A binder for this site on a negative transcriptional regulator from an unclassified Sphingomonas must satisfy two kinds of chemistry. The target's helices present nonpolar side chains bordered by charges, while the neighboring strands and loop expose polar groups that need hydrogen-bond partners once water is displaced.

Target sequence: MHPDRVFRMADDAARTFVRDEGFGVLFVGTPDGPRAAQVPVVTTADGALRFHVARTNAVTAHLEGATVLFVVQGPHAYISPRWCEAGPDEVPTWNYLSVEVEGAAHGIDRAALREQIDALAATYERAPQWSIDQIDPHKAEAMLDAIAGFELVPTALRGTAKLNQNKPAEVRARVTAALGDHPLAPWIQAA

Starting 64-residue minibinder: GEDYTAEELIELFIEENDVSDEDAEEMWQFFDFLSDNQDGDEEYDEEELLEVLKKFLEVLVDDQ

Modelled complex:
């Protein structure tokens, strides 16, 4: 997380960002070094993150009871000092959105795994297109047995929105214009 | 032992278990499902791979 408070996301904004993005990189320490998995997540009503990984993923054996880091990376861009028009000594920077969620991971039961899968389908399918109930029940059982569900209970939430908040509004307007259709532009404009 | 790729392990599994051509096609479709869920870490846990393949084959055989 960026140390300057001007770039800190309020916790509610960071939680909303994680829920709305719904996808990130899960990092876990192993004896052979850190490992990463890219996973979609579903946020529970009490703010935990649910995900699943293949049993065959080497990371899976390290998750139960581990402290993990889940990172949602938003838009990011190089910001040219020439766009800022604030003098010849200006230097380049990167603007970005990022949320770090840290906490313990614990396995969830089959019913909770099924719920997580259903919630992902409800979010991304145009209803009603796909449901696990369409698959042969015995094959579906074997597929569910081949994945492991987990829940991350957050103990820290660290959101960064580095969006030129330390600059005058006219500088943000010039940067927004220079970025054009870049996904970060509306974020900087609203900063 | 030897370092087998996941594809080599599946080929050996099919051969060693005398899997029919029809069931072998289903086993490869099941591998596609496993591959789709193998995000981030490119290495398979070989013991877990063989276990999930065994369970899936049991489903195919029991349905015939």
């Amino acid at each position: 997380m960026h140390p300057d408070r001007v770039f800190r996301m309020a916790d509610d904004a960071a939680r909303t960002f994680v829920r709305d993005e719904g996808f990130g990189v899960l990092f876990v320490g192993t004896p052979d070094g850190p490992r990463a998995a890219q996973v979609p997540v579903v946020t529970t009503a009490d703010g935990a993150l649910r995900f699943h990984v293949a049993r065959t993923n080497a990371v899976t054996a390290h998750l139960e009871g581990a402290t993990v880091l889940f990172v949602v990376q938003g838009p990011h861009a190089y910001i040219s000092p020439r766009w800022c028009e604030a003098g010849p000594d200006e230097v380049p920077t990167w603007n970005y959105l990022s949320v770090e969620v840290e906490g313990a991971a614990h396995g969830i039961d089959r019913a909770a795994l099924r719920e997580q899968i259903d919630a992902l389908a409800a979010t991304y399918e145009r209803a009603p297109q796909w449901s696990i109930d369409q698959i042969d029940p015995h094959k579906a059982e074997a597929m569910l047995d081949a994945i492991a569900g987990f829940e991350l209970v957050p103990t820290a939430l660290r959101g960064t929105a580095k969006l030129n908040q330390n600059k005058p509004a006219e500088v943000r307007a010039r940067v927004t214009a220079a970025l054009g259709d870049h996904p970060l532009a509306p974020w900087i404009q609203a900063a | 032992g030897e370092d087998y790729t996941a594809e080599e392990l599946i080929e050996l599994f099919i051969e060693e278990n005398d899997v029919s051509d029809e069931d072998a096609e289903e086993m490869w479709q099941f591998f596609d499902f496993l591959s789709d869920n193998q995000d981030g870490d490119e290495e398979y846990d070989e013991e877990e791979l063989l276990e999930v393949l065994k369970k899936f084959l049991e489903v195919l055989v029991d349905d015939q």

All structures and binding effects described here come from computational prediction, not laboratory measurement.

Initially, the binder's second helix rests Phe30 and Phe33 on target Met143. The loop that follows meets target Gln38, Thr56 and Asn57, and the third helix reaches from target Arg55 to His138. Each mutant is made from the current lead, the best design so far.

## Mutant 1: K55L

The K55L mutant is predicted to bind more weakly than the starting design. Binder Lys55, in the third helix, lies near target Arg55, so leucine might be expected to relieve charge repulsion. However, the mutant has no reliable bound structure, and the contacts leave the loss unexplained. Lys55 stays.

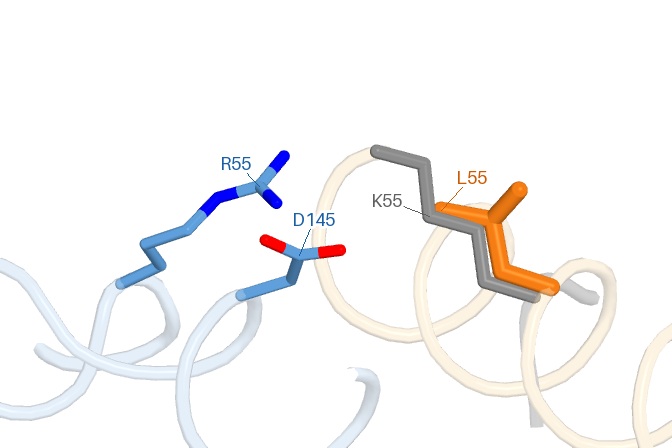
K55L is overlaid on the starting pose near target Arg55 and Asp145, with the old side chain gray, the new one orange and target residues blue. These views use one predicted model apiece and draw its polar contacts as dashes; the text goes by what most predictions agree on, which may be fewer bonds.

## Mutant 2: F56N and L60Y

Against the current lead, F56N with L60Y likely loses heavily on predicted binding and is discarded. In the third helix, Phe56 lies against target Lys139, which Leu60 only grazes. The mutant cannot be placed confidently. Asparagine may sacrifice nonpolar contact with the lysine's hydrocarbon chain, or tyrosine may fit poorly; the effects are not separated.

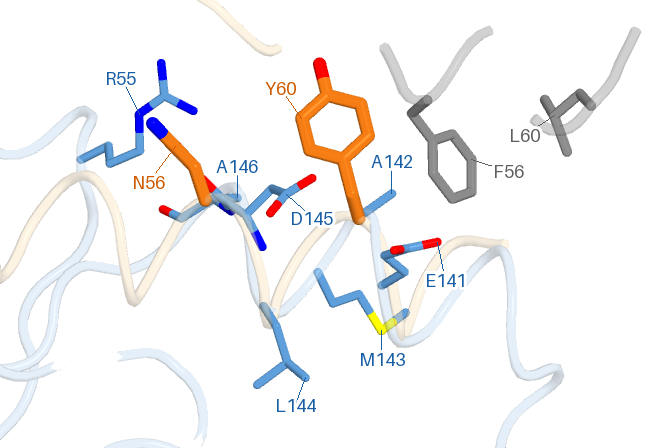
F56N and L60Y are overlaid on the earlier pose near target Ala142, Met143 and Ala146.

## Mutant 3: L34V

L34V is expected to leave affinity about the same. Leu34, in the second helix, brushes target Ala146, and the shorter valine makes only glancing contacts with target Ala54, Thr56 and Ala146. The binder loop loses hydrogen bonds to target Gln38 and Asn57, perhaps offset by a new salt bridge from binder Glu43 to target Arg35. The lead is unchanged.

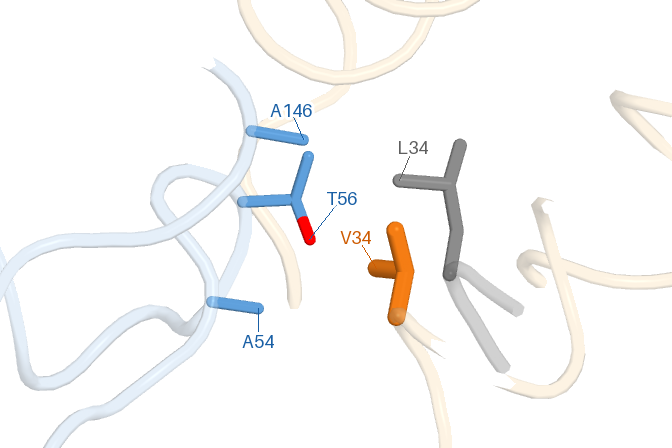
L34V is shown with target Ala54, Thr56 and Ala146.

## Mutant 4: D63N

With D63N, modelled binding appears essentially unaffected. Asp63, at the end of the third helix, places a negative charge near target Asp136. Neutral asparagine removes it and rests against target His138, but this relief alone seems insufficient to matter. The mutation is not kept.

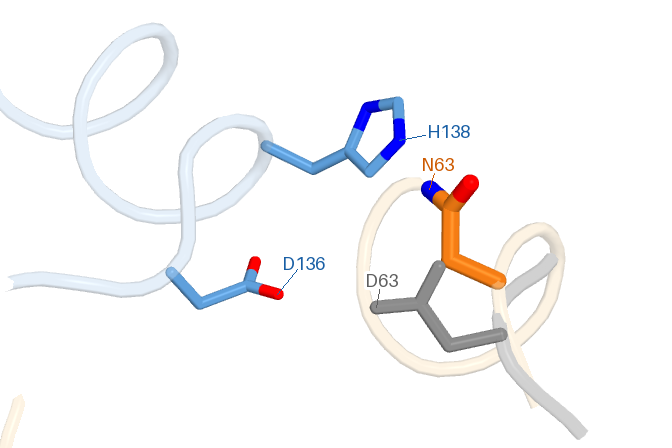
D63N is shown with target Asp136 and His138.

## Mutant 5: Q38D

For the binder carrying Q38D, predicted association is on par with the current lead. Binder Gln38, in the loop, hydrogen-bonds to target Thr56 and the backbone of Thr56 and Asn57. The shorter aspartate instead contacts target Ala54 and hydrogen-bonds to Asn57, apparently a comparable arrangement. The starting design remains the lead.

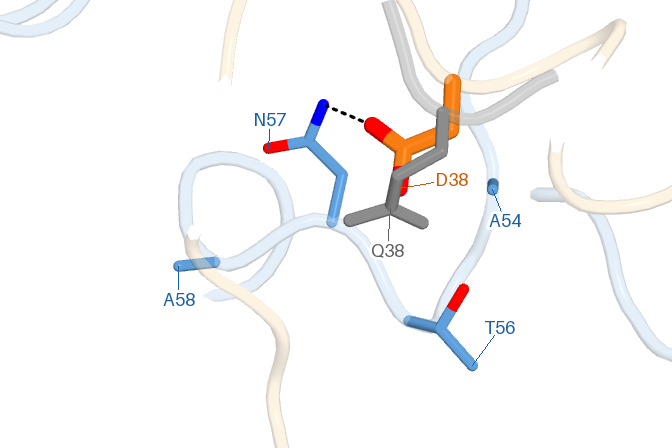
Q38D is shown with target Ala54, Thr56 and Asn57.

## Mutant 6: L34V and E48V

The mutant combining L34V and E48V is predicted to bind more tightly than the current lead. Glu48, in the third helix, forms a salt bridge with target Arg55. Valine gives this up but stays against target Arg55 and Thr56, while Val34 settles onto target Ala146.

Because L34V alone is neutral, the gain probably comes from E48V or from the combination. An exposed salt bridge can be worth little, and valine covers a surface without the cost of stripping water from a carboxylate. Both mutations are carried forward.

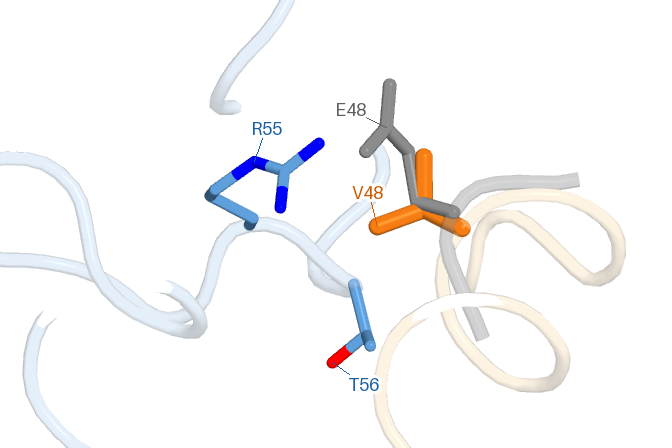
E48V is shown with target Arg55 and Thr56.

## Mutant 7: V59Y

Against the current lead, V59Y likely loses by a wide margin in computed binding. Val59, in the third helix, sits against target His138 and Lys139. With tyrosine, no dependable complex emerges, suggesting that a large ring does not fit there. Val59 is retained.

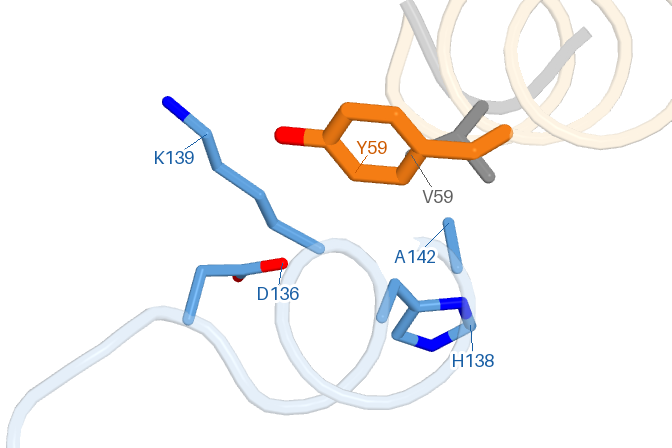
V59Y is shown with target Asp136, His138, Lys139 and Ala142.

## Mutant 8: D39G, V52I and D63Q

Together, D39G, V52I and D63Q are expected to raise affinity greatly. In the loop, Asp39 hardly reaches target Gln38, whereas Gly39 pairs with it backbone to backbone, perhaps through glycine's conformational freedom. In the third helix, Ile52 keeps valine's contact with target Ala146 using a larger side chain, and Gln63 replaces repulsion from target Asp136 with a hydrogen bond.

Elsewhere, binder Asn37 gains hydrogen bonds to target His52 and the Ala54 backbone, and binder Phe33 reaches target Ile147. No single mutation can be credited, and all three enter the lead.

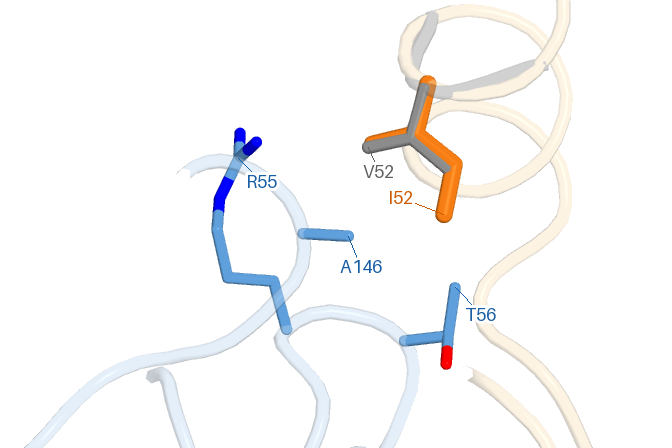
V52I is shown with target Arg55, Thr56 and Ala146.

## Mutant 9: Y44H

In the presence of Y44H, predicted binding appears little changed. Both tyrosine and histidine at this loop position lean on target Thr56, so the smaller ring seems adequate for the contact. The lead keeps Tyr44.

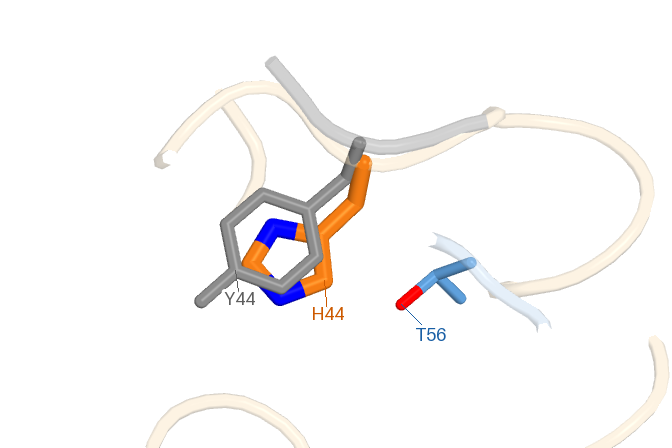
Y44H is shown with target Thr56.

## Mutant 10: F33Y, V48L and E51R

With F33Y, V48L and E51R, computed association is strongly disfavored relative to the current lead. Tyr33 preserves the contacts with target Met143 and Ile147, and Leu48 those with target Arg55 and Thr56. In the third helix, however, Glu51 forms a salt bridge with target Arg55, whereas Arg51 finds no stable partner. Charge reversal is a plausible cause, as is a hydroxyl on a nonpolar patch, but neither is tested alone. None is kept.

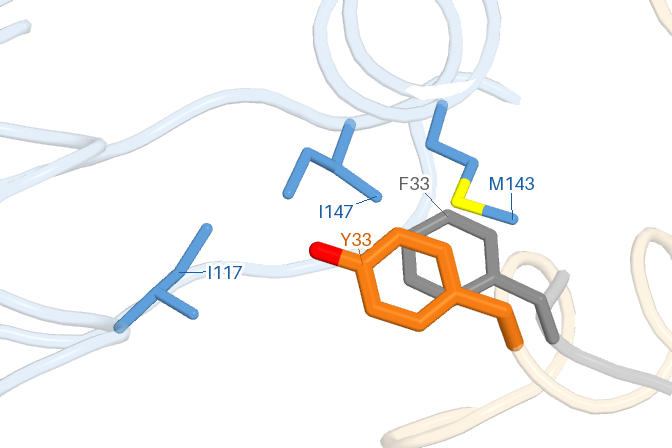
F33Y is shown with target Ile117, Met143 and Ile147.

## Mutant 11: Q38N

The Q38N mutant is predicted to bind more weakly than the current lead and is dropped. Binder Gln38 engages both target Thr56 and Asn57; asparagine, one methylene shorter, holds only Asn57. Binder Asn37 also loses packing against target Ala54. Lost reach may matter, but the equally short aspartate is tolerated in the starting design, so side-chain chemistry or the surrounding mutations probably contribute.

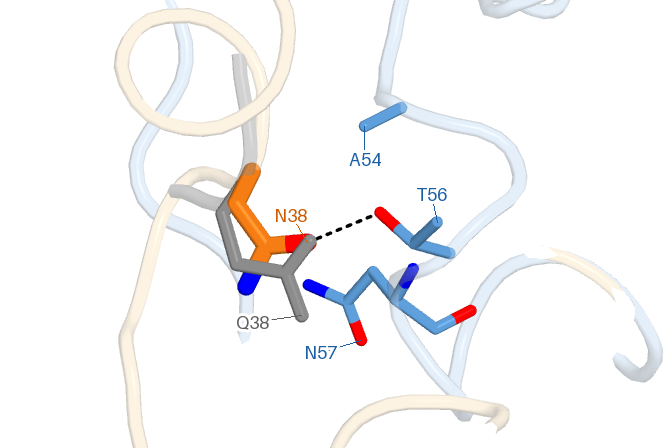
Q38N is shown with target Ala54, Thr56 and Asn57.

## Mutant 12: D41A

Against the current lead, D41A likely wins on predicted binding and is carried forward. At this loop position, aspartate and alanine both merely skim target Asn57, so the contacts do not explain the gain. Removing a charge from an acidic loop might favor its bound shape.

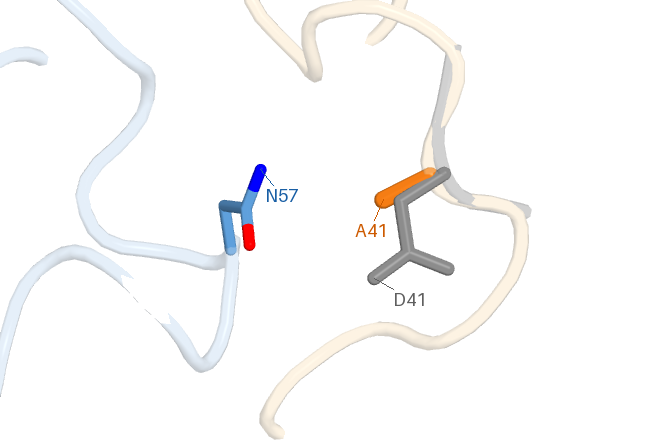
D41A is shown with target Asn57.

## Mutant 13: G39W, K55R and F56Q

G39W, K55R and F56Q together are expected to lower affinity sharply. In the lead, Gly39 bonds to the backbone of target Gln38, Lys55 grazes target Asp145, and Phe56 covers target Lys139. The mutant's position on the target is uncertain. Tryptophan may crowd the loop, and position 56 again turns polar, while arginine at least conserves charge. The cause is unresolved, and the lead stands.

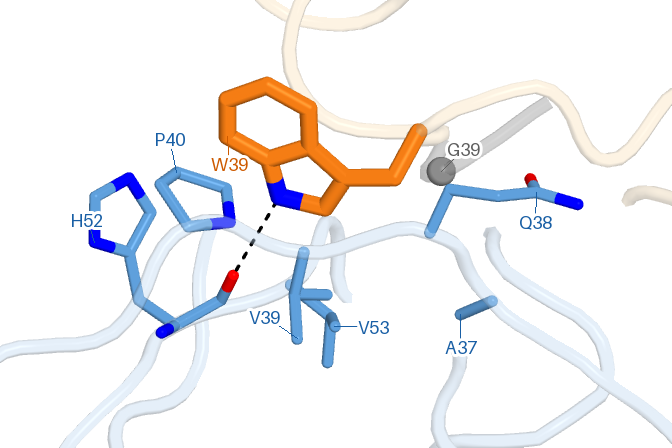
G39W is shown with target Ala37, Gln38 and His52.

## Mutant 14: N37L and L49Y

With N37L and L49Y, modelled binding appears greatly diminished. At the end of the second helix, Leu37 still contacts target Ala54 and Ile147 but lacks the hydrogen bonds of Asn37 to target His52 and the Ala54 backbone. In the third helix, Tyr49 meets target Thr56 as leucine does, though binder Asp45 no longer rests there. Either lost hydrogen bonds or added bulk could be responsible. Both mutations are discarded.

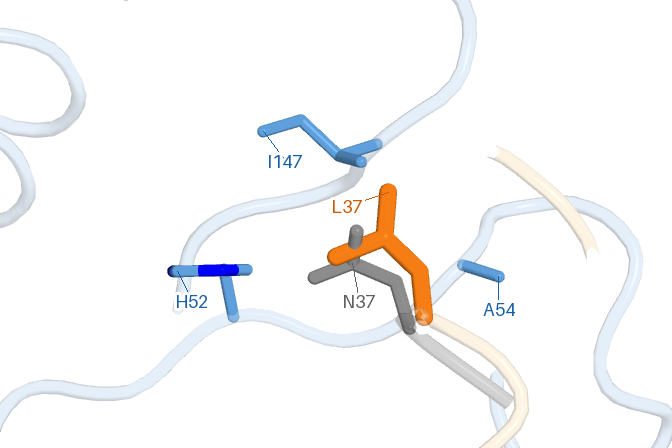
N37L is shown with target His52, Ala54 and Ile147.

## Mutant 15: V34L and N37Q

For the binder carrying V34L and N37Q, predicted association is strongly disfavored, and the current lead is retained. Val34 now rests on target Thr56, whereas leucine only brushes target Ala54 and Ala146. Binder Phe30 also loses contact with target Ala146. Gln37 keeps the hydrogen bonds of asparagine, so poorer packing may explain the loss, although strain from the longer amide cannot be excluded.

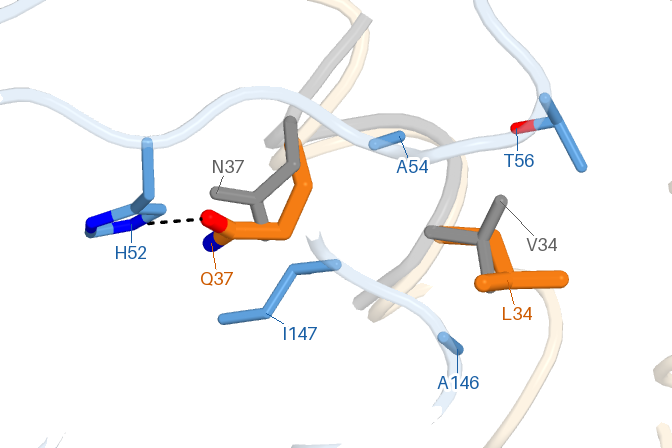
V34L and N37Q are shown with target His52, Ala54, Thr56, Ala146 and Ile147.

## Mutant 16: V34L, G39D and Q63D

The mutant with V34L, G39D and Q63D is predicted to bind far more weakly than the current lead. All three restore starting residues. Position 34 again loses target Thr56, and binder Phe30 loses target Ala146. Asp39 trades backbone pairing with target Gln38 for a hydrogen bond to target Asn57, and Asp63 returns a negative charge beside target Asp136. V34L is common to this loss and the preceding one, which is suggestive but does not isolate it. None is kept.

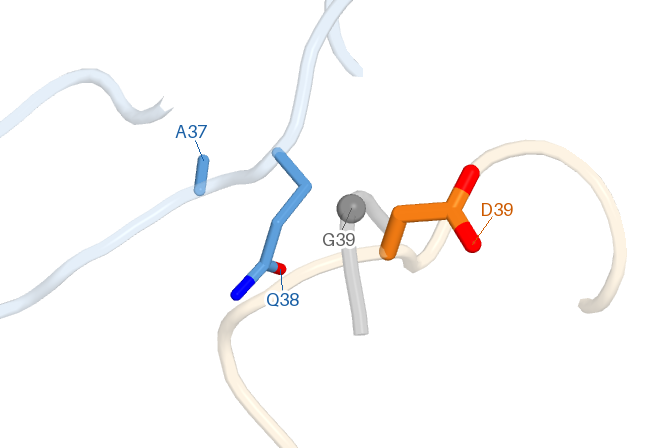
G39D is shown with target Ala37 and Gln38.

## What the target asks of a binder

The best design is mutant 12, which carries L34V, D39G, D41A, E48V, V52I and D63Q. It has a confidently modelled interface and is predicted to bind far better than the starting design.

Final sequence: GEDYTAEELIELFIEENDVSDEDAEEMWQFFDFVSDNQGGAEEYDEEVLLEILKKFLEVLVDQQ

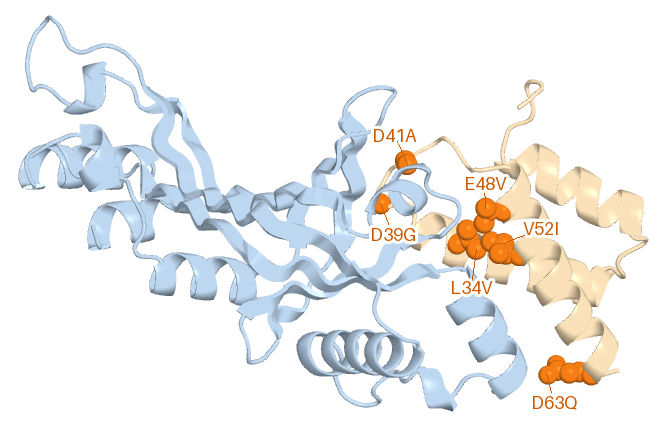
The final complex shows the target in pale blue and the binder in pale orange, with mutated side chains as orange spheres.

The predictions favor nonpolar binder side chains over the target's helices: aromatic Phe30 and Phe33 on Met143, aliphatic Ile52 on Ala146, and Phe56 and compact Val59 along Lys139. Around target Thr56, they favor binder Val34, Val48 and Leu49, with either tyrosine or histidine at position 44.

The favored polar contacts run from binder Asn37 to target His52 and Ala54, from binder Gln38 to target Thr56 and Asn57, and from binder Gly39 to the backbone of target Gln38. At the edges, binder Glu26 and Glu51 pair with target Lys139 and Arg55, neutral Gln63 meets target Asp136, and alanine is preferred to aspartate at binder position 41.

Among single binder mutations, the predictions argue against Tyr59, Leu55 and Asn38. Less certainly, because the mutations come in groups, they discourage a polar residue at 56, a positive charge at 51, leucine at 34, and replacement of Asn37 or Gly39.